A nanobody on the helical face of a YlbF family regulator

The surface this nanobody covers on its target, a YlbF family regulator from Eubacteriales, is mostly helical. Tyrosines and aliphatic side chains line one part, while arginines stand among polar and acidic residues on another. All structures and binding effects described here are computed predictions, and none is an experimental observation.

The target sequence, possibly one domain of the protein, is: MAYFAGDDMDELLQECKKLNSMLLESKEYKKFVSARKNLRRNEDLERKLRDLYARNREIQEYSNNAYEETERLYAENDELLHNSIVNEYIRAESALCRLLRNMLDITADGIRFDYLDEGK

The starting nanobody is: QVQLVETGGGLVQAGGSLRLSCATSGFDFSEYIGGWYRQAPGKERELVASISTIGSTNYADSVKGRFTISRDNAKNTISLEMNSLKPDDTAVYYCNIRQDGPLGLSNWGQGTQVTVSS

A model of the two together, with the target as the first chain:
């Protein structure tokens, strides 16, 4: 028996809520939350990593030599980046970001905005 | 340990074709975004093409329709097929792998020269 559905938008948004629930239960999200808790328990590492992230953001926004400066930044922070707590946080963040980007790409696949398609 | 090695560069006449290849080793390639960048003398390095871990591609406007990026996770390679080459495509081409996220840790190859003669 089929109901006369007059609101396809509501059904689409309900599927999005299901996706959100699956994301919150994913191994990627749970690993990120756990890694974040471990980082926060070590205030020195958290502070150093916050400073690294801020410096990287400055390089990306303002540097004329962003690629060279980024490589130097990584080299200068090699010990921090190989610390087990920091490494786990960065890896978990990367995995979650990758999941989210892949979900966006899949969801938007095939959608074209002819008048907004300047960067493709 | 991490290595990216580009091959396939060279001299070609305008309108010609080249295929660049990047062999990667020393890491789990399947977790990284692949890319090709280029740098001409006196210019900043620019993105040419990128390919996500699931195969989604993005191209610079200047190469759209002429260049094709691909990846082979089984062989740990990133390739760039370049067709209808123009003198303006002359540059050193760099292979790149990058992780997702705000930090965006990257590794670069040494570069391969592509020269397009008029």
């Amino acid at each position: 028996m089929a109901y006369f559905a007059g609101d396809d938008m509501d059904e689409l948004l309900q599927e999005c809520k299901k996706l959100n629930s699956m994301l919150l239960e994913s191994k990627e999200y749970k690993k990120f939350v756990s890694a974040r808790k471990n980082l926060r328990r070590n205030e020195d590492l958290e502070r150093k990593l916050r400073d690294l992230y801020a410096r990287n953001r400055e390089i990306q926004e303002y540097s004329n030599n962003a690629y060279e400066e980024t490589e130097r930044l990584y080299a200068e922070n090699d010990e921090l980046l190989h610390n087990s707590i920091v490494n786990e946080y960065i890896r978990a963040e990367s995995a979650l970001c990758r999941l989210l980007r892949n979900m966006l790409d899949i969801t938007a696949d095939g959608i074209r905005f002819d008048y907004l398609d300047e960067g493709k | 340990q991490v290595q990216l090695v580009e091959t396939g560069g060279g001299l070609v006449q305008a309108g010609g074709s080249l295929r660049l290849s990047c062999a990667t080793s020393g890491f789990d390639f399947s977790e990284y975004i692949g890319g090709w960048y280029r740098q001409a003398p006196g210019k900043e390095r620019e993105l040419v093409a990128s390919i996500s871990t699931i195969g989604s591609t993005n191209y610079a406007d200047s190469v759209k329709g002429r260049f094709t990026i691909s990846r082979d996770n089984a062989k740990n390679t990133i390739s760039l097929e370049m067709n209808s080459l123009k003198p303006d495509d002359t540059a050193v081409y760099y292979c790149n792998i990058r992780q997702d996220g705000p930090l965006g840790l990257s590794n670069w190859g040494q570069g391969t020269q592509v020269t397009v003669s008029s």

Numbering runs sequentially along each chain, without an antibody scheme. At the outset, the binder's CDR3 reaches from the target's Arg98 and Arg101 to its Tyr53 and Tyr74. CDR2 lies against target Asn102, Asp105 and Ile106, and the framework meets target Tyr67. Each candidate alters the template, meaning the best design so far, and every change is in the binder.

The candidate with Ser52Thr and Asp100Tyr outperforms the starting design in silico. In CDR3, Tyr100 gives up the aspartate's salt bridge to target Arg101, but keeps the backbone hydrogen bond to target Ser94 and packs against Ser94, Cys97, Arg98 and Arg101. An aromatic ring can lie flat along arginine side chains, which may repay the lost charge pair. Thr52 in CDR2 only grazes the target, and binder Glu31 and Thr53 lose hydrogen bonds. Both changes enter the template.

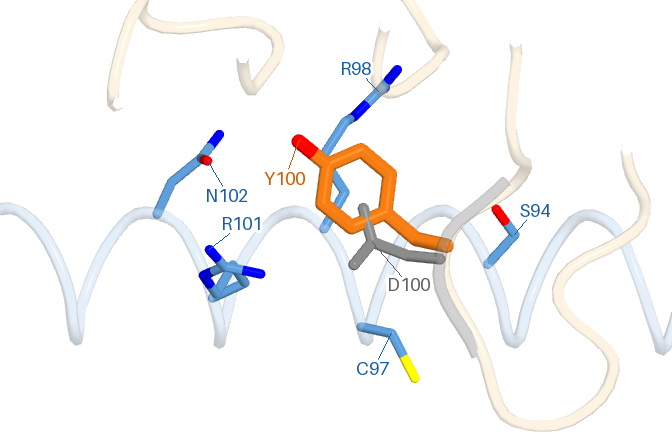
Asp100Tyr beside target Ser94, Cys97, Arg98 and Arg101, with the old side chain gray, the new one orange and target residues blue. Each close-up shows one of several predicted models, with close polar atoms joined by dashes; the text follows the consensus of the predictions, so the two can differ.

With Tyr100Gly and Ser106Ile, predicted binding is sharply reduced. No reliable pose emerges. Glycine removes the ring that covered target Cys97 and the arginines, a plausible cost, although isoleucine also adds bulk where CDR3 only brushed target Glu71.

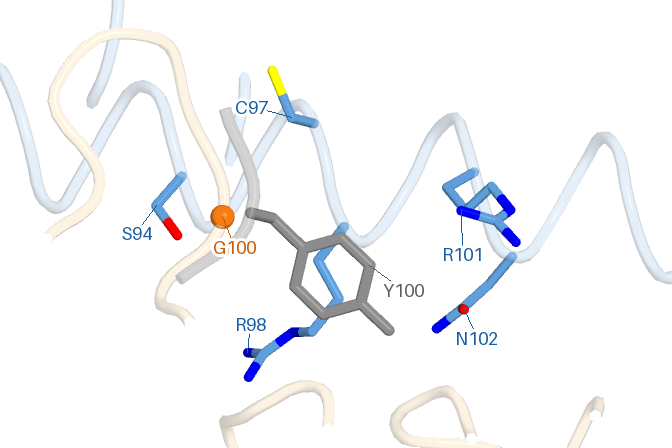
Tyr100Gly, laid onto the template's pose, near target Cys97, Arg98 and Arg101.

Ser56Arg together with Gly101Thr is predicted to be very harmful, and the binder's placement becomes uncertain. Ser56 in CDR2 had hydrogen-bonded to target Asp105, and arginine, though complementary in charge, is much longer. Gly101 hardly met target Cys97, but may permit a CDR3 turn that threonine resists.

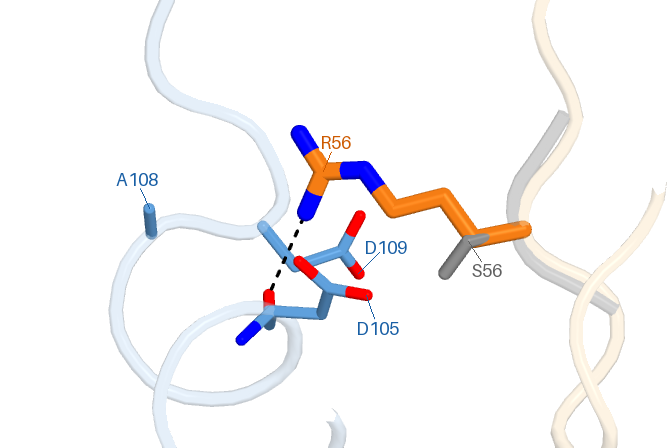
Ser56Arg near target Asp105, Ala108 and Asp109.

A candidate carrying Glu31Trp and Pro102His underperforms badly in silico. Trp31 in CDR1 still rests on target Arg98, but without glutamate's complementary charge. His102 keeps the packing on target Tyr53, while its backbone hydrogen bond goes to target Glu93 instead of Asn56. Losing proline's rigidity may unsettle CDR3.

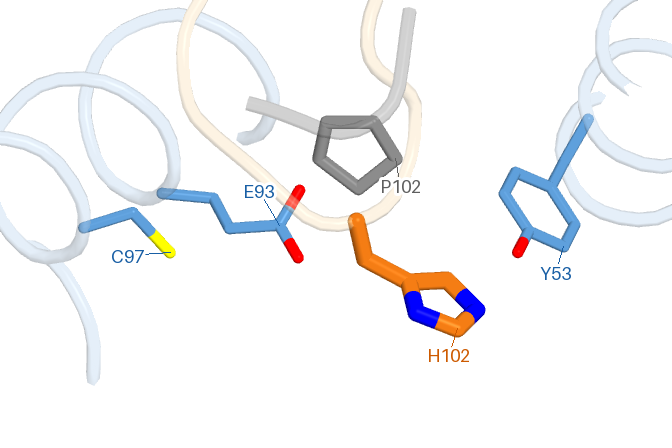
Pro102His among target Tyr53, Glu93 and Cys97.

Leu103Phe and Leu105Ala, both in CDR3, give a candidate predicted to bind more weakly. Phe103 reaches additional hydrophobic target residues, including Leu52 and Leu81, and its backbone bond switches from target Tyr74 to Asn56. Ala105 still touches target Tyr74, but binder Pro102 loses its hold on target Tyr53 and Asn56. The gain at one position seems to come at a neighbor's expense.

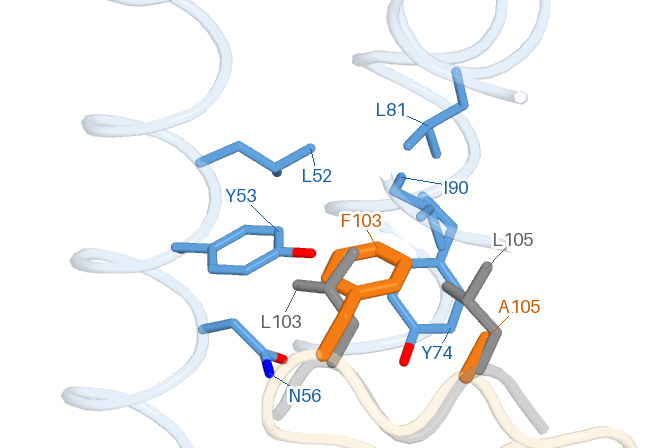
Leu103Phe and Leu105Ala with target Leu52, Tyr53, Asn56, Tyr74, Leu81 and Ile90.

For Glu31Asp with Gly101Glu, predicted binding is greatly reduced, with no dependable pose. Aspartate keeps the charge beside target Arg98 but shortens the reach. Position 101 again gains a side chain, consistent with a need for glycine there, though neither change is tested alone.

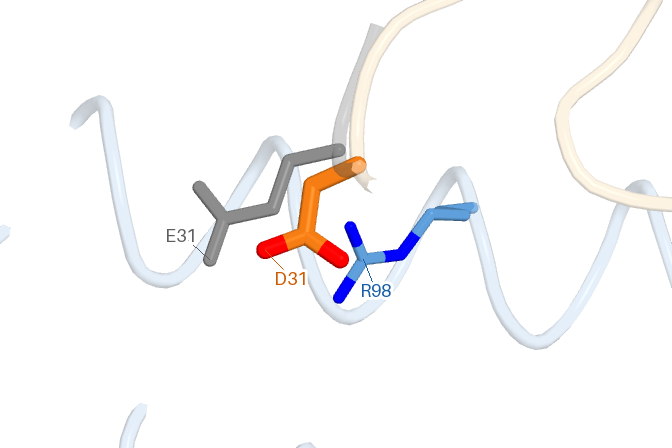
Glu31Asp, laid onto the template's pose, beside target Arg98.

Tyr100Glu combined with Pro102Leu is predicted to bind far more weakly. Glu100 touches the same target residues as tyrosine, yet forms no salt bridge with the arginines. Leu102 keeps the packing on target Tyr53 and Glu93 but loses the backbone bond to Asn56. Such modest contact differences do not explain so large a drop.

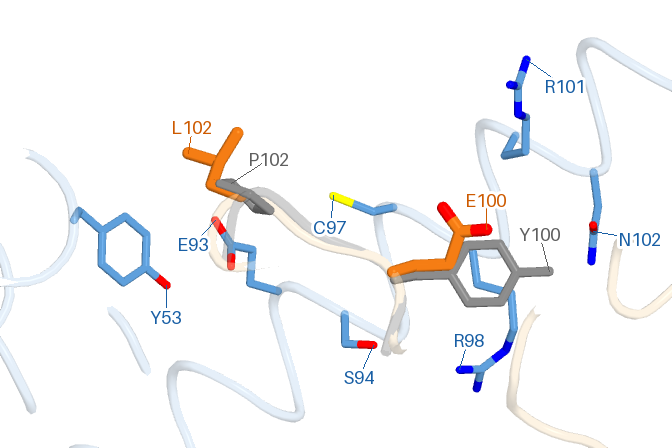
Tyr100Glu and Pro102Leu with target Tyr53, Glu93, Ser94, Cys97, Arg98 and Arg101.

Thr53Glu and Leu103Tyr are together predicted to be helpful. In CDR2, Glu53 turns a marginal contact into packing and a salt bridge with target Arg98. Tyr103 packs only on target Tyr53, giving up leucine's contacts with Asn56, Tyr74 and Ile90, and the binder shifts. Its framework Gln39 now hydrogen-bonds to target Asn64, and its Arg45 to the backbone of target Ile59 and Gln60, while CDR3 loses packing on target Ser94. The charge pair and the new seating may both contribute. This candidate becomes the template.

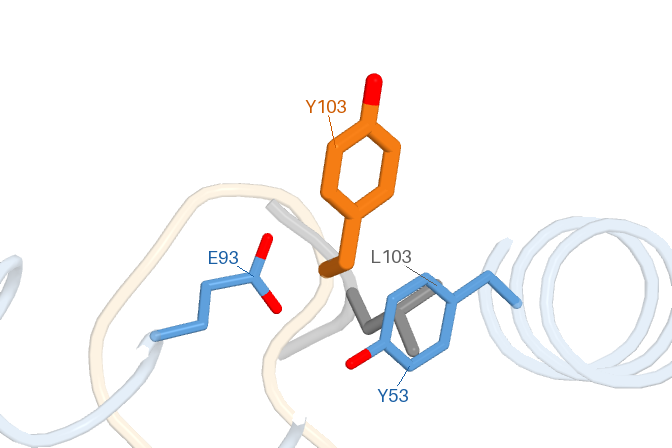
Leu103Tyr near target Tyr53 and Glu93, with the old binder laid onto the new pose.

Against this template, Tyr100Pro with Leu105Tyr underperforms by a wide margin in silico. No trustworthy pose is found. Proline removes the aromatic ring and constrains the backbone, while tyrosine may be too large for the place Leu105 now occupies among target Tyr53, Asn56 and Tyr74.

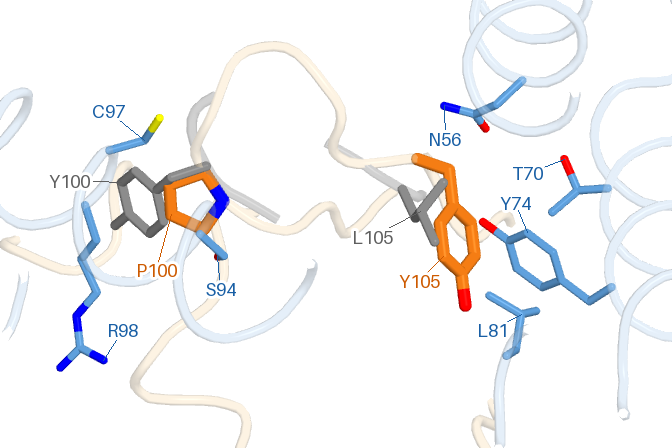
Tyr100Pro and Leu105Tyr, laid onto the template's pose, near target Asn56, Tyr74, Cys97 and Arg98.

Predicted binding is steeply reduced by Tyr100Asn and Gly104Tyr. Asn100 hydrogen-bonds to target Arg101 instead of packing on it. Tyr104 leans on target Gln60 and loses glycine's backbone bond to target Asn56. Binder Glu53 switches its salt bridge from target Arg98 to Arg101, and CDR2 and the framework lose other contacts, suggesting that the disturbance spreads beyond CDR3.

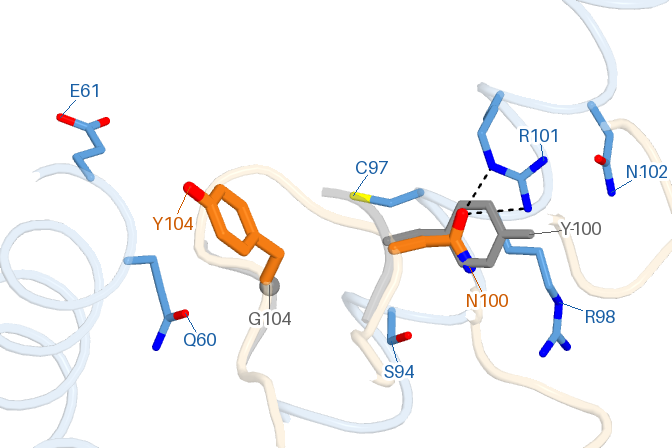
Tyr100Asn and Gly104Tyr with target Gln60, Cys97, Arg98 and Arg101.

The pairing of Thr52Glu and Tyr103Leu underperforms the template in silico. Glu52 adds a salt bridge to target Arg101 but sits near the like charge of target Asp105. Leu103 regains its hydrophobic contacts and its backbone bond to target Tyr74. The binder shifts, and the framework bonds to target Ile59, Gln60 and Asn64 disappear. Tyr103 may therefore matter more for the seating it allows than for its own contacts.

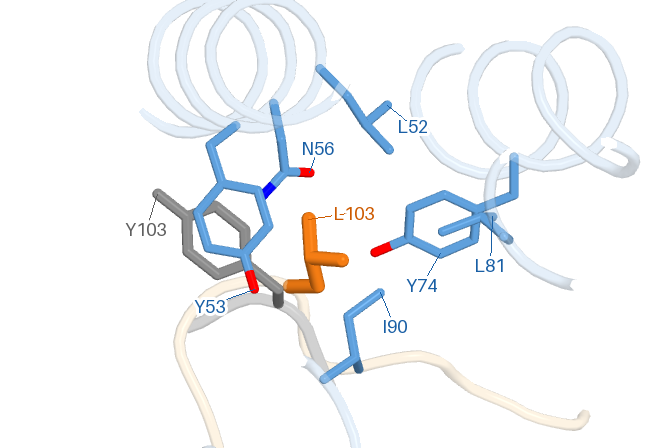
Tyr103Leu among target Leu52, Tyr53, Asn56, Tyr74 and Ile90, with the old binder laid onto the new pose.

With Tyr100Phe and Ser106Asn, the nanobody is predicted to bind more weakly. Phe100 keeps tyrosine's packing and recovers the backbone bond to target Ser94. Asn106 retains serine's contacts with target Gln60 and Tyr74 and adds hydrogen bonds to Asn56 and Gln60. These gains leave the decline unexplained.

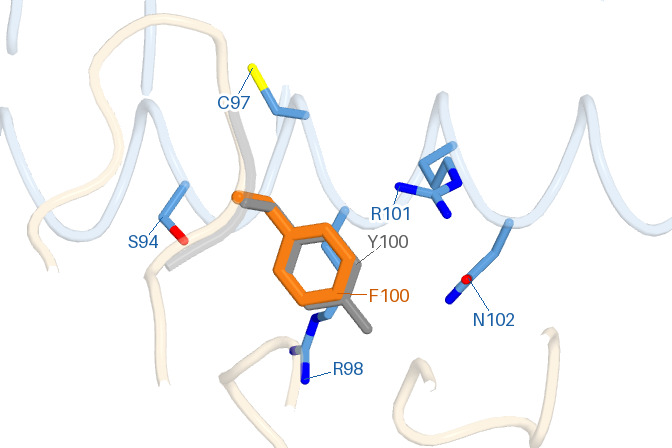
Tyr100Phe beside target Ser94, Cys97, Arg98 and Arg101.

Ile33Ala with Tyr100Phe is predicted to be severely harmful. In CDR1, Ile33 only skimmed target Arg101, and alanine makes no lasting contact. Phe100 now loses its packing on that arginine, and CDR2 loses packing on target Asp105 and Ile106. Since the previous candidate also has Phe100 and suffers less, Ile33 may brace the neighboring loops.

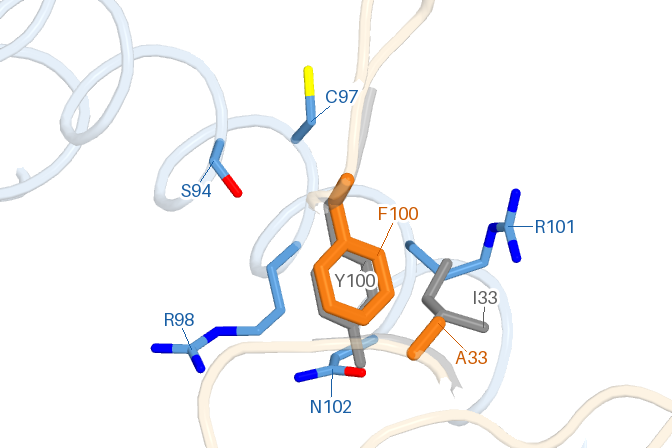
Tyr100Phe and Ile33Ala near target Cys97, Arg98 and Arg101.

Combining Pro102Thr and Leu105Ile leaves predicted binding much reduced. Pro102 scarcely touches the target in this template, whereas Thr102 makes a backbone bond to target Glu93. Ile105 keeps target Tyr53 and Tyr74 but loses Asn56. Both new residues branch close to the backbone, which may alter the shape of CDR3.

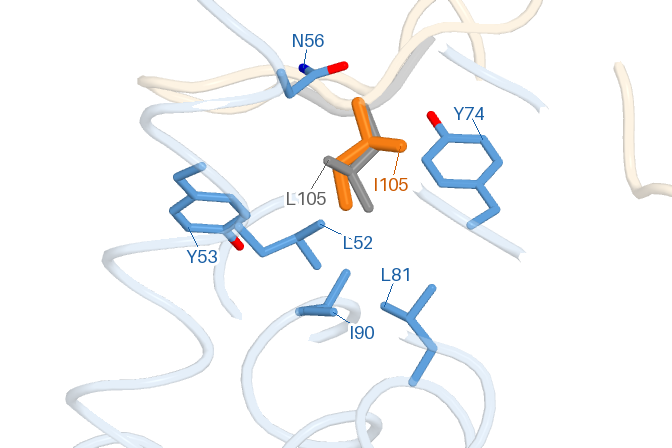
Leu105Ile among target Tyr53, Asn56 and Tyr74.

Ile54Leu and Ser106Phe leave predicted binding essentially unchanged. Leu54 in CDR2 packs on target Asn102 and Ile106 as before, and also on Asp105. Phe106 preserves the packing on target Gln60 and the backbone bond to Tyr74, a bond that needs no particular side chain. Gains and losses elsewhere appear to cancel, and the template is kept.

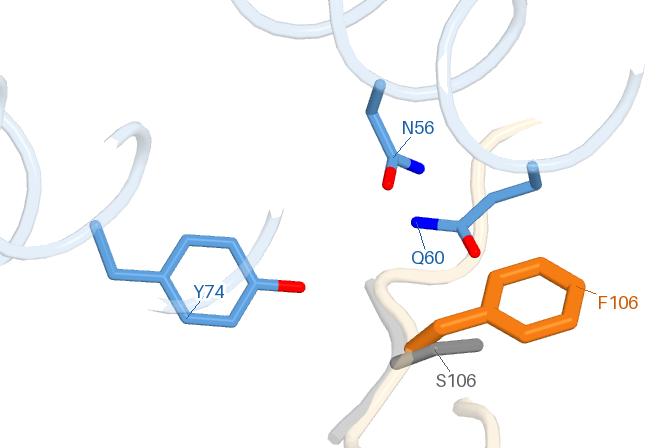
Ser106Phe beside target Asn56, Gln60 and Tyr74.

The candidate with Ile33Leu and Tyr100Arg underperforms heavily in silico and has no convincing pose. Arginine would bring a positive charge to where tyrosine lay against target Arg98 and Arg101, so repulsion is a likely factor. Leucine may also alter whatever support Ile33 provides.

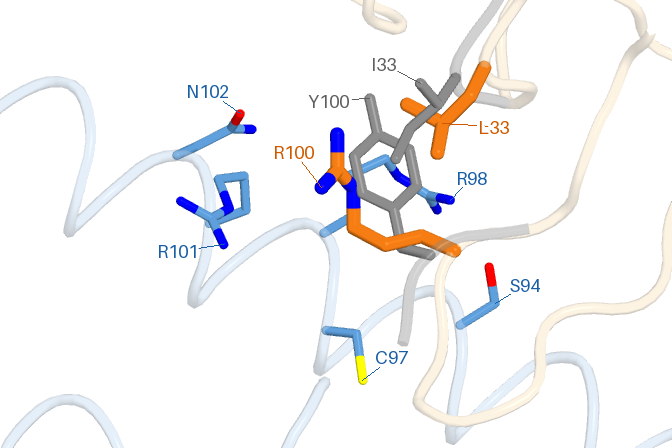
Tyr100Arg and Ile33Leu near target Cys97, Arg98 and Arg101.

Ile54Tyr plus Tyr100Ile is predicted to bind much more weakly, again without a well-defined pose. Isoleucine at 100 is hydrophobic but offers the target's arginines no flat face. Tyrosine at 54 may crowd the spot against target Asn102 and Ile106 that accommodates isoleucine or leucine.

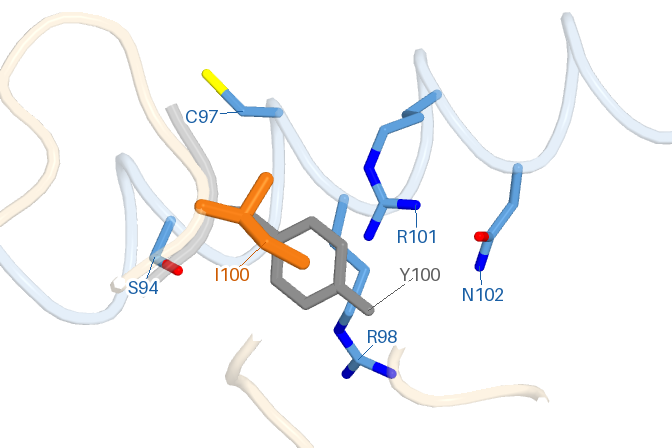
Tyr100Ile beside target Cys97, Arg98 and Arg101.

Glu31Thr and Leu105Tyr are jointly predicted to be strongly harmful. Thr31 still packs on target Arg98 but carries no charge. Tyr105 keeps target Tyr74 and loses Tyr53 and Asn56. The binder shifts and sheds its framework bonds to target Ile59, Gln60 and Asn64 even though Tyr103 is present, so that seating may depend on Leu105 as well.

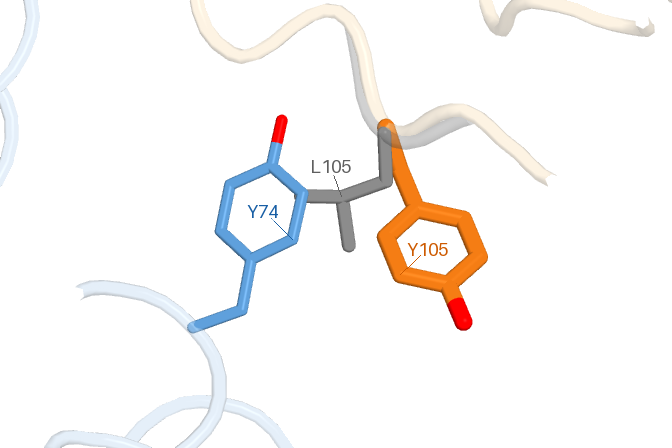
Leu105Tyr beside target Tyr74, with the old binder laid onto the new pose.

The best design overall carries Ser52Thr, Thr53Glu, Asp100Tyr and Leu103Tyr. It far outperforms the starting nanobody in silico, and its interface is modelled with confidence.

Its sequence is: QVQLVETGGGLVQAGGSLRLSCATSGFDFSEYIGGWYRQAPGKERELVASITEIGSTNYADSVKGRFTISRDNAKNTISLEMNSLKPDDTAVYYCNIRQYGPYGLSNWGQGTQVTVSS

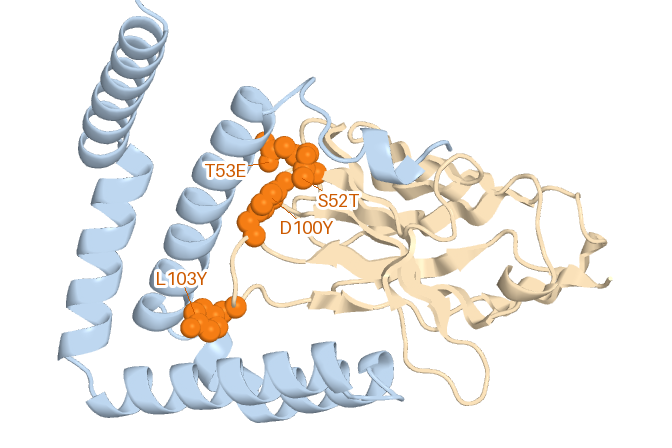
The final complex, with the target pale blue, the binder pale orange and side chains that differ from the start as orange spheres.

Because the changes come in pairs, preferences at single positions remain inferences. Around the target's Cys97, Arg98 and Arg101, the predictions favor a tyrosine at binder position 100, with glutamates at 53 and 31 beside Arg98. Against target Asn102, Asp105 and Ile106, they favor an aliphatic residue at 54 and a small hydrogen-bonding serine at 56. At target Tyr53, Asn56 and Tyr74, they favor Tyr103, Gly104 and Leu105, in a seating that lets framework Gln39 and Arg45 bond to the target from Ile59 to Asn64 and Trp108 pack on its Gln60 and Tyr67. Position 106 appears to tolerate a larger side chain.

The predictions disfavor giving up the tyrosine at 100, placing an acid at 52 near target Asp105, or making residue 105 larger, smaller or differently branched. They also favor keeping the binder's Ile33, Gly101 and Pro102, which touch the target little but may hold the loops in shape. Added contacts alone do not ensure tighter predicted binding on this surface, especially when they displace the rest of the nanobody.